Scientist: The target is a protein from Bacillaceae that contains a phosphotyrosine protein phosphatase I domain, and the sequence may cover just that domain.

Target: MHTQHILFLSPVNHLSIMAEGWASKLHAPTSTFISASYFHASEDHLPILAMREVNIDISHLQAKPLTPELLKEADLVIAIYDFNRDEQLDIPPFDQKNILQWNIPNPSYVQEPIDKWVTYQVICDTLAGYVKGLKQYIT

The starting design is an 87-residue minibinder: SEERRLKIVRKLREDLGIDDEDPDADFIEVILLAFVMSAGIEDIDNFEELRELFDEYIEENAPKIQKAYDRYEARRLFDDYLEERGR

Co-folded model of the target and the binder:
Amino acid sequence: MHTQHILFLSPVNHLSIMAEGWASKLHAPTSTFISASYFHASEDHLPILAMREVNIDISHLQAKPLTPELLKEADLVIAIYDFNRDEQLDIPPFDQKNILQWNIPNPSYVQEPIDKWVTYQVICDTLAGYVKGLKQYIT
Amino acid sequence: SEERRLKIVRKLREDLGIDDEDPDADFIEVILLAFVMSAGIEDIDNFEELRELFDEYIEENAPKIQKAYDRYEARRLFDDYLEERGR
């Protein structure tokens, strides 16, 4: 039996842990999901509140700093970033991996707190759709 | 700090008497947090003044709050609908 290791990778930890939260709803007994980021995010409670609206608790999740070891262990890397505002995530080319790229708005460009929370609601719903599509890769 | 802001949100929620079983309780918590973040509030000296500032915040941001509430309500009702129907 092969355990499939899936790595969610985002510039800062909020997006990858939201994706991991949705992934916990998948029936995927042979898959493990890990969150990583390039930068340790500042405190932000709004993504926790947005996910709680859909009955998912991410308050205990933390993204790991990205390391070569995490990339080597991953069978699938999912890069989560804003295609219009963020630079493409730099994933070292030395491994042949399945790499997916998910376009998710970067909430750090939204300053007003209510607008930022609405942005997280949209992110939450968009990630739900992307994560549902993972079933094609984890059967 | 986020921890200080959350502490103030909890105290405001208690002062307002928000029931945990209120279907809008989570939404009210978000609006309280948004208020505290926008005002830069880290300490509570006068709850009456703070509540007056909160009312003003609600009035000034009413369109954004209504938009956010409409989305919150739709997401919550969809989840309740699925539980009742067993789909």
């Amino acid at each position: 039996m092969h355990t499939q290791h899936i790595l969610f990778l985002s510039p800062v930890n909020h997006l990858s842990i939201m994706a991991e939260g949705w992934a916990s709803k998948l029936h995927a007994p042979t898959s493990t999901f890990i969150s990583a980021s390039y930068f340790h995010a500042s405190e932000d409670h709004l993504p926790i509140l947005a996910m709680r609206e859909v009955n998912i608790d991410i308050s205990h999740l933390q993204a790991k700093p990205l390391t070569p070891e995490l990339l080597k262990e991953a069978d699938l890397v999912i890069a989560i970033y804003d295609f219009n505002r963020d630079e493409q995530l730099d994933i070292p080319p030395f491994d042949q991996k399945n790499i997916l790229q998910w376009n998710i708005p970067n909430p750090s460009y939204v300053q007003e707190p209510i607008d930022k929370w609405v942005t997280y609601q949209v992110i939450c719903d968009t990630l739900a759709g992307y994560v549902k599509g993972l079933k094609q890769y984890i059967t | 700090s986020e921890e200080r802001r959350l502490k103030i949100v909890r105290k405001l929620r208690e002062d307002l008497g928000i029931d945990d079983e209120d279907p809008d309780a989570d939404f009210i918590e978000v609006i309280l947090l948004a208020f505290v973040m926008s005002a830069g509030i880290e300490d509570i000296d006068n709850f009456e003044e703070l509540r007056e500032l909160f009312d003003e915040y609600i009035e000034e941001n009413a369109p954004k709050i209504q938009k956010a509430y409409d989305r919150y309500e739709a997401r919550r009702l969809f989840d309740d609908y699925l539980e009742e129907r067993g789909r």

Where does it sit?

Colleague: Against a mostly helical site. Target H45, L46, L49, P113, I114 and W117 offer a largely nonpolar surface, bordered by charged residues such as R52, E53, D115 and D125. All the structures and binding outcomes here come from computer prediction, and none is measured in an assay.

Scientist: Take F78→M, in the binder's third helix, where the phenylalanine has no lasting contact with the target. Is this variant predicted to improve on the running best, our starting design?

Colleague: No, the two are roughly equal. Methionine makes no lasting contact either. Binder Y81 and L82 reach target W22, but with no evident benefit.

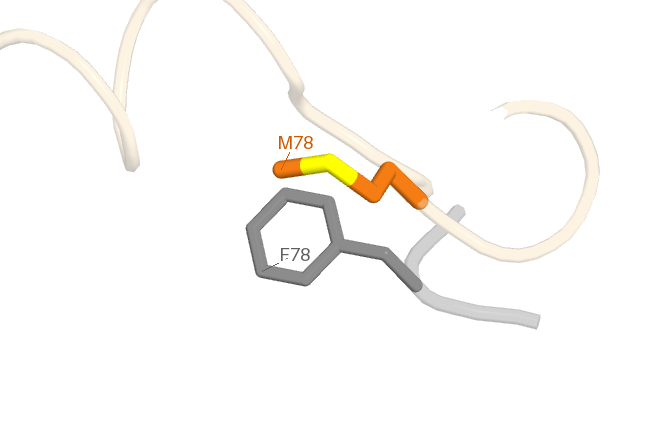
F78→M, with no target residue near enough to draw; close-ups show the old side chain in gray, the new one in orange and target residues in blue. Each close-up shows one of several predicted models, with close polar atoms joined by dashes; the description keeps to bonds found in a majority of the models.

Scientist: Y57, also in the third helix, only grazes target E112 and I114. Would you keep Y57→W or drop it?

Colleague: Either way; predicted binding doesn't shift. Tryptophan rests against target I114, while binder I31 loses touch with it, so one contact may simply replace another. Tyrosine stays.

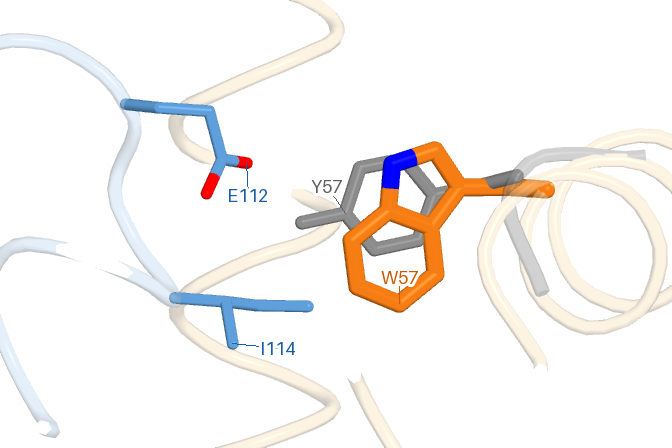
Y57→W beside target E112 and I114.

Scientist: In the first helix, L6 lies against target H45. Is L6→Q worth pursuing?

Colleague: Not for binding, which is predicted to be unchanged. Glutamine still meets the histidine, though binder E2 loses its hydrogen bond to that residue's backbone. This contact doesn't seem to require a hydrophobic side chain.

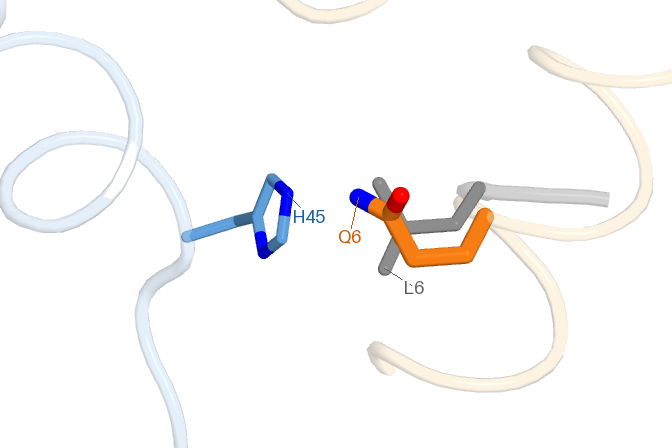
L6→Q beside target H45.

Scientist: A68, in the third helix, just brushes target I114 and W117. Does A68→R come out ahead of the running best?

Colleague: No, the prediction is about level. Arginine reaches target W117 and V118, but binder I31 and R75 each lose some packing. Its long stem can cover nonpolar surface, while its charged tip finds no salt bridge, which may limit the return.

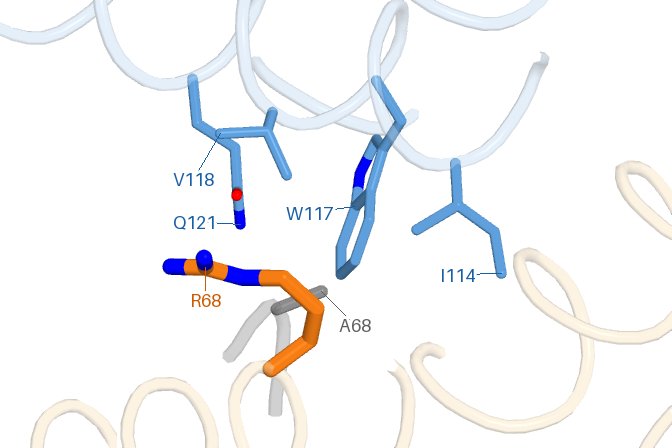
A68→R with target I114, W117, V118 and Q121.

Scientist: F27, in the second helix, leans on target W117. Keep F27→I or drop it?

Colleague: Drop it; predicted binding suffers. Isoleucine still touches that tryptophan, so the contact alone doesn't explain the loss. A flat aromatic ring may fit this space better than a shorter, branched side chain.

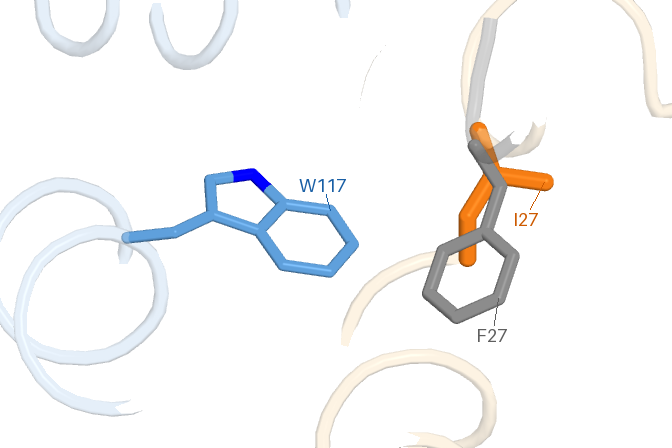
F27→I beside target W117.

Scientist: R75, in the third helix, forms salt bridges with target E53 and D125 and lies against Q121. Is R75→I worth pursuing?

Colleague: Not for binding; the prediction hardly moves. Isoleucine gives up both bridges and only skims target E53 and V54. Meanwhile binder I31, A34 and S38 gain contacts with target W117, I114 and P113, respectively. Those may compensate, or the bridges may be worth little, as exposed ones often are.

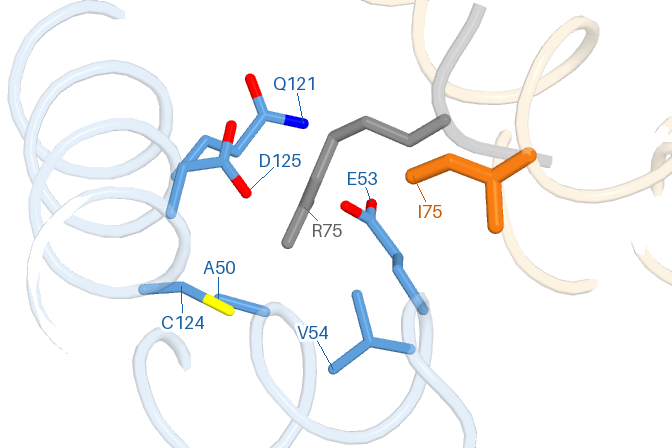
R75→I with target residues including E53, V54, Q121 and D125.

Scientist: V30, in the second helix, sits against target L49 and W117. Is V30→Y predicted to be an improvement?

Colleague: No, a step backward. Tyrosine adds target L46 to those contacts, but the binder shifts, and its E2 loses contacts around target E43 and H45. The ring is probably too bulky for a space that valine already fills.

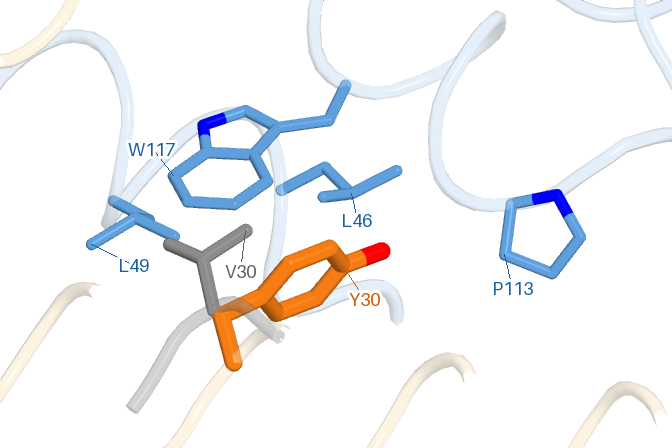
V30→Y with target L46, L49, P113 and W117.

Scientist: Back to L6, the leucine against target H45. Would you keep L6→R?

Colleague: Either way; expected binding is much the same. Arginine only grazes target E43, the binder moves, and its L33 also loses H45. Together with the glutamine result, that suggests position 6 is forgiving. Leucine stays.

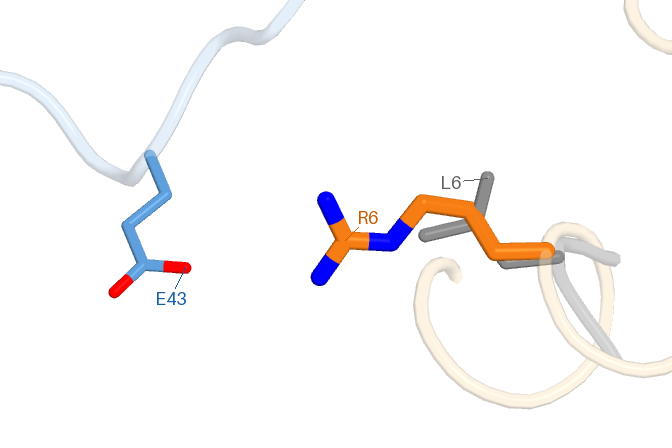
L6→R near target E43, with the old binder overlaid on the new pose.

Scientist: A34, in the second helix, makes only glancing contact with target P113 and I114. Is A34→V worth pursuing?

Colleague: Yes, it's predicted to bind better. Valine settles against both residues, and binder S38 now meets P113 too, although binder I31 loses I114. Two extra methyl groups probably fill a nonpolar gap without crowding it. This variant becomes the running best, and V34 carries forward.

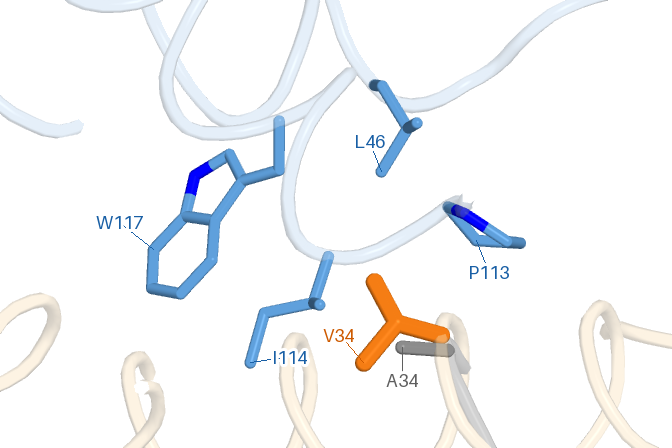
A34→V with target L46, P113, I114 and W117.

Scientist: G86, near the binder's C-terminus, has no consistent target contact. Does G86→L improve on the new running best?

Colleague: No, they're roughly equal in the prediction. Leucine reaches target W22, V131 and K132, and there is a backbone hydrogen bond to K135. These lie outside the main site, and contacts made by a potentially mobile chain end may add little. Glycine stays.

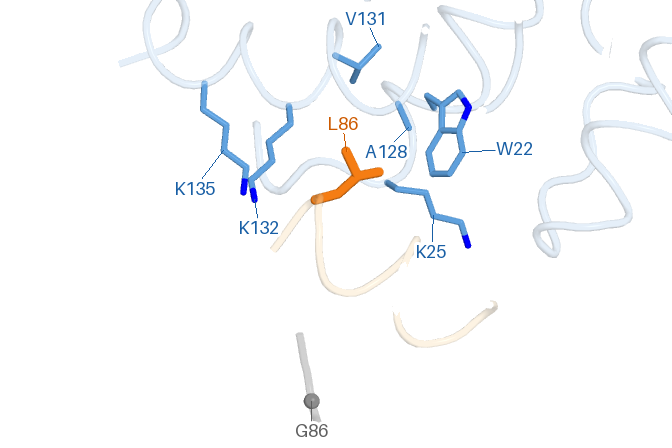
G86→L with target residues including W22, V131, K132 and K135, the old binder overlaid on the new pose.

Scientist: M37, in the second helix, spans target L46 and P113. Keep M37→D or drop it?

Colleague: Drop it; predicted binding suffers badly. Aspartate retains P113 but loses L46, and binder E2 and L6 lose contacts around target H45. A short, charged side chain likely pays to shed its water here while covering less of the hydrophobic surface.

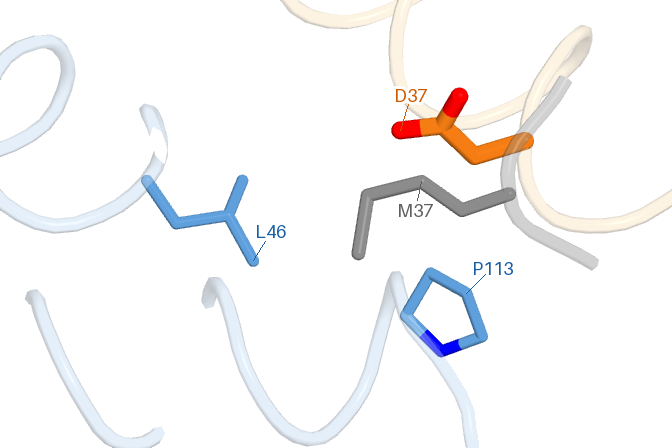
M37→D with target L46 and P113.

Scientist: One helical turn away, L33 rests against target H45. Is L33→E worth pursuing?

Colleague: No, it's predicted to bind far worse. Glutamate does form a hydrogen bond with the histidine and touches target L49. But one hydrogen bond probably can't repay the cost of putting a carboxylate among nonpolar side chains.

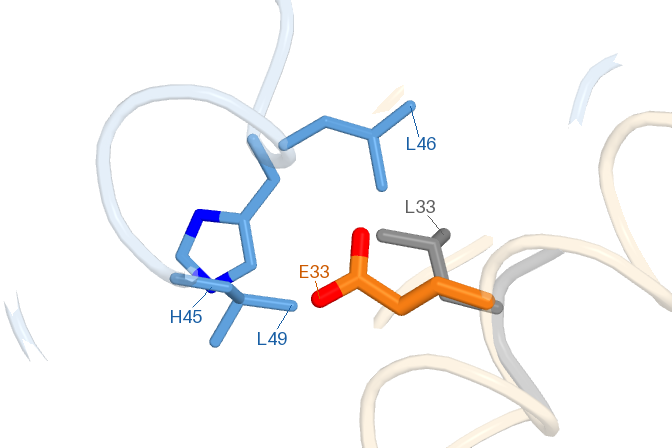
L33→E with target H45, L46 and L49.

Scientist: In the running best, R75 bridges to target E53 and D125, touches V54 and Q121, and hydrogen-bonds to the A50 backbone. Is R75→D an improvement?

Colleague: No, the prediction is a step backward. Aspartate makes only faint contact with target E53 and V54, though binder R71 picks up a salt bridge to E53. Since neutral isoleucine is tolerated in the starting design, the likelier problem is a negative charge facing the target's acids, more than the missing arginine.

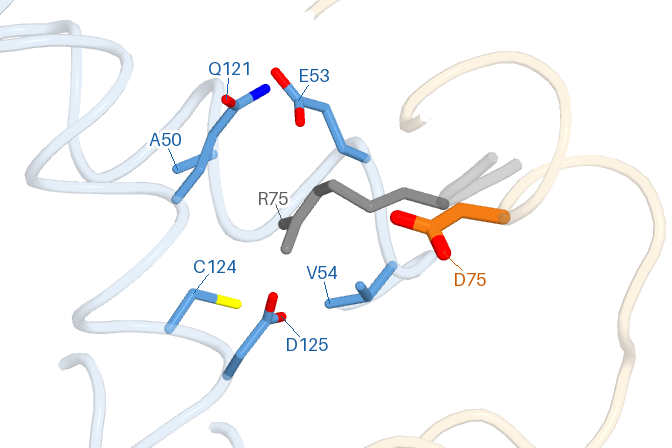
R75→D with target residues including A50, E53, V54, Q121 and D125.

Scientist: E2, in the first helix, touches target E43 and D44, close to the latter's negative charge, and hydrogen-bonds to the H45 backbone. Would you keep E2→I?

Colleague: Either way; modelled binding doesn't shift. Isoleucine lies against H45 instead. Removing the repulsion and losing the hydrogen bond may roughly cancel, so glutamate stays.

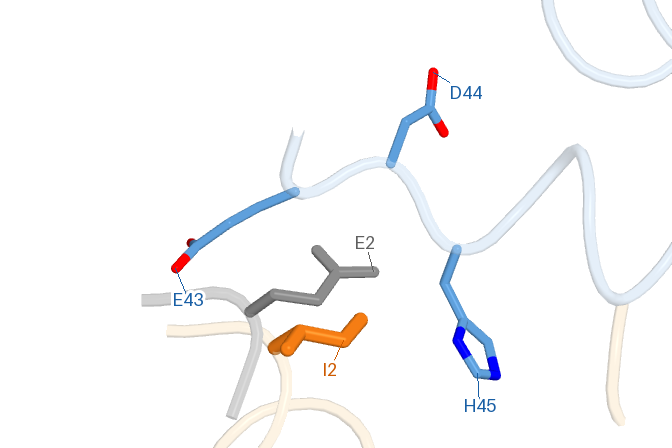
E2→I with target E43, D44 and H45.

Scientist: Return to F27, whose ring meets target W117. Is F27→W worth pursuing?

Colleague: Not for binding, which is predicted to stay level. The new ring only brushes W117, and binder A68 loses its contact there. Tryptophan is tolerated despite touching less, whereas isoleucine keeps contact and fares worse. Perhaps an aromatic ring here matters for the binder's own packing.

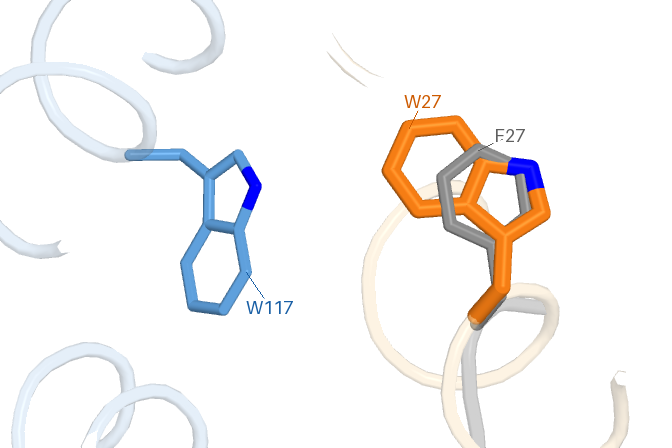
F27→W beside target W117.

Scientist: S38, in the second helix, sits against target P113. Does S38→A beat the running best?

Colleague: No, they're predicted to be roughly equal. Alanine keeps the proline contact, which suggests that the hydroxyl is dispensable and either small residue will do.

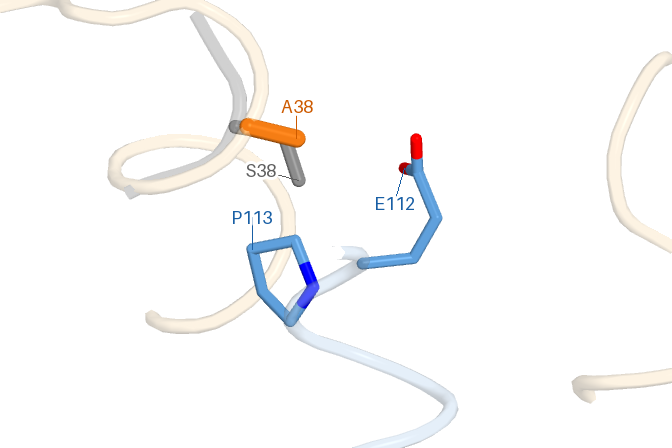
S38→A with target E112 and P113.

Scientist: Y57 now just grazes target I114. Keep Y57→I or drop it?

Colleague: Drop it; predicted binding falls sharply. Isoleucine has no lasting target contact, the binder shifts, and its S38 loses target P113. Such a slight original contact hardly explains so large a loss. Since tryptophan is tolerated, a big aromatic here may support the binder's shape and keep its helices aligned with the site.

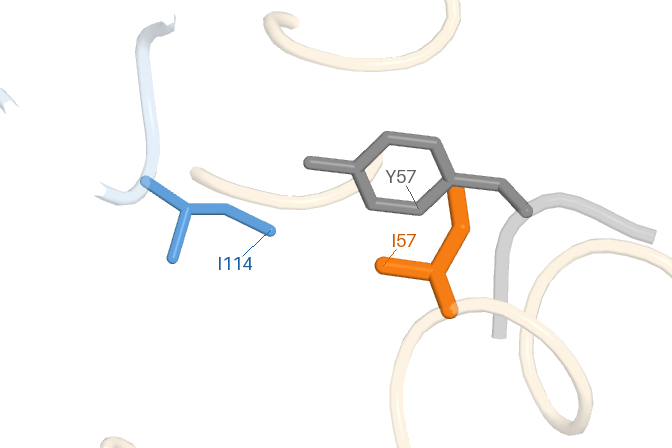
Y57→I near target I114.

Scientist: Y72, in the third helix, lies against target E53. Is Y72→K worth pursuing?

Colleague: Not for binding; the prediction is unchanged. Lysine touches the same glutamate but forms no salt bridge, and binder R75 loses target Q121. Placing opposite charges near each other seems insufficient here.

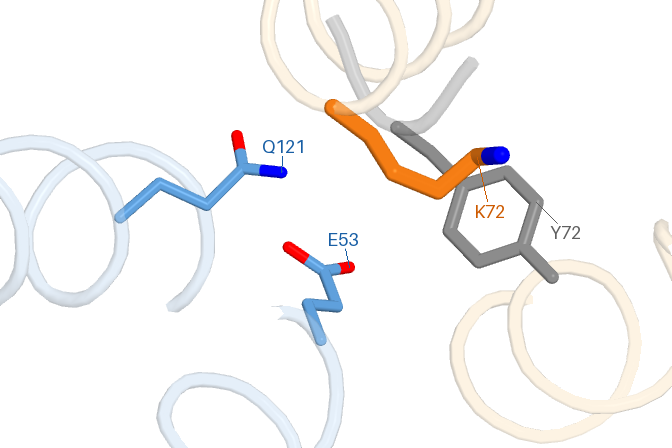
Y72→K with target E53 and Q121.

Scientist: In the running best, A68 rests against target W117. Is A68→L predicted to be an improvement?

Colleague: Yes, an improvement. Leucine contacts both target I114 and W117. The binder shifts, bringing its L33 against target L46, while its F27 leaves W117 and its Y72 leaves E53. Leucine probably fills this hydrophobic space without the charge that arginine brings, though arginine is tested only in the starting design. This variant becomes the running best.

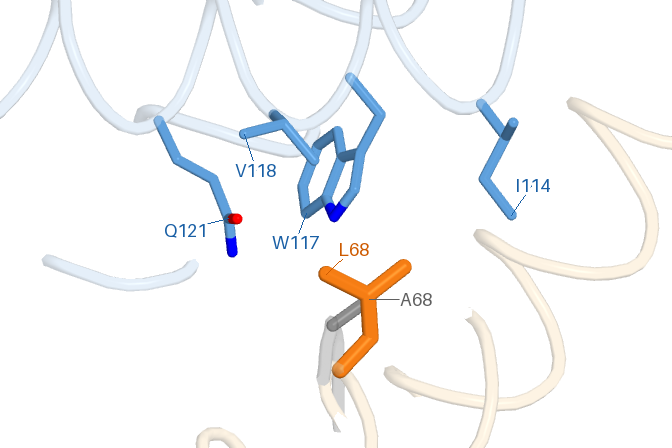
A68→L with target I114, W117, V118 and Q121.

Scientist: Which design is best overall?

Colleague: That one, carrying A34→V and A68→L. It's predicted to bind far better than the start, and its modelled interface is a confident one.

Final design: SEERRLKIVRKLREDLGIDDEDPDADFIEVILLVFVMSAGIEDIDNFEELRELFDEYIEENAPKIQKLYDRYEARRLFDDYLEERGR

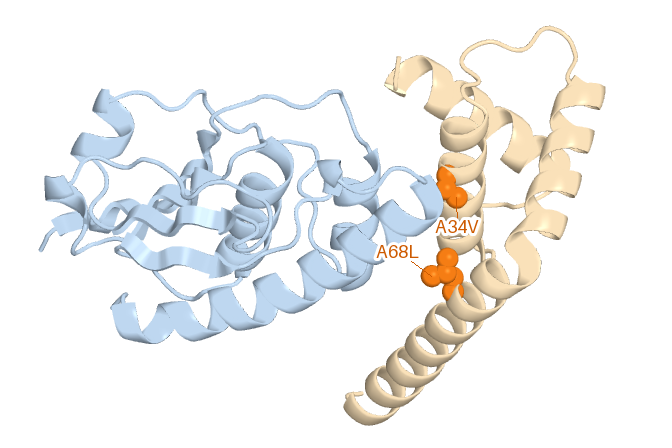
The whole final complex, with the target in pale blue, the binder in pale orange and the side chains that differ from the start as orange spheres.

Scientist: So what does this target want from a binder?

Colleague: The predictions favor well-fitted hydrophobic side chains across the middle of the site. Binder V30 covers target L49 and W117, L33 covers H45 and L46, and M37 spans L46 and P113. Binder V34 and L68 flank target I114, also reaching P113 and W117, respectively; both do better than alanine. Large aromatics are favored at binder positions 27 and 57, perhaps for structural support.

Around the rim, binder E29 pairs with target R52, K64 with D115, R71 with D125 and R75 with E53. Of those binder positions, only 75 is varied, and it tolerates a neutral residue. Positions 2, 6, 38, 72, 78 and 86 accept the changes tried, with no predicted gain.

The predictions argue against acids at binder positions 33, 37 and 75, a bulky tyrosine at 30, and isoleucine in place of the rings at 27 and 57. They favor filling the nonpolar gaps beside target P113, I114 and W117 with moderately sized aliphatic side chains over adding contacts at the edges.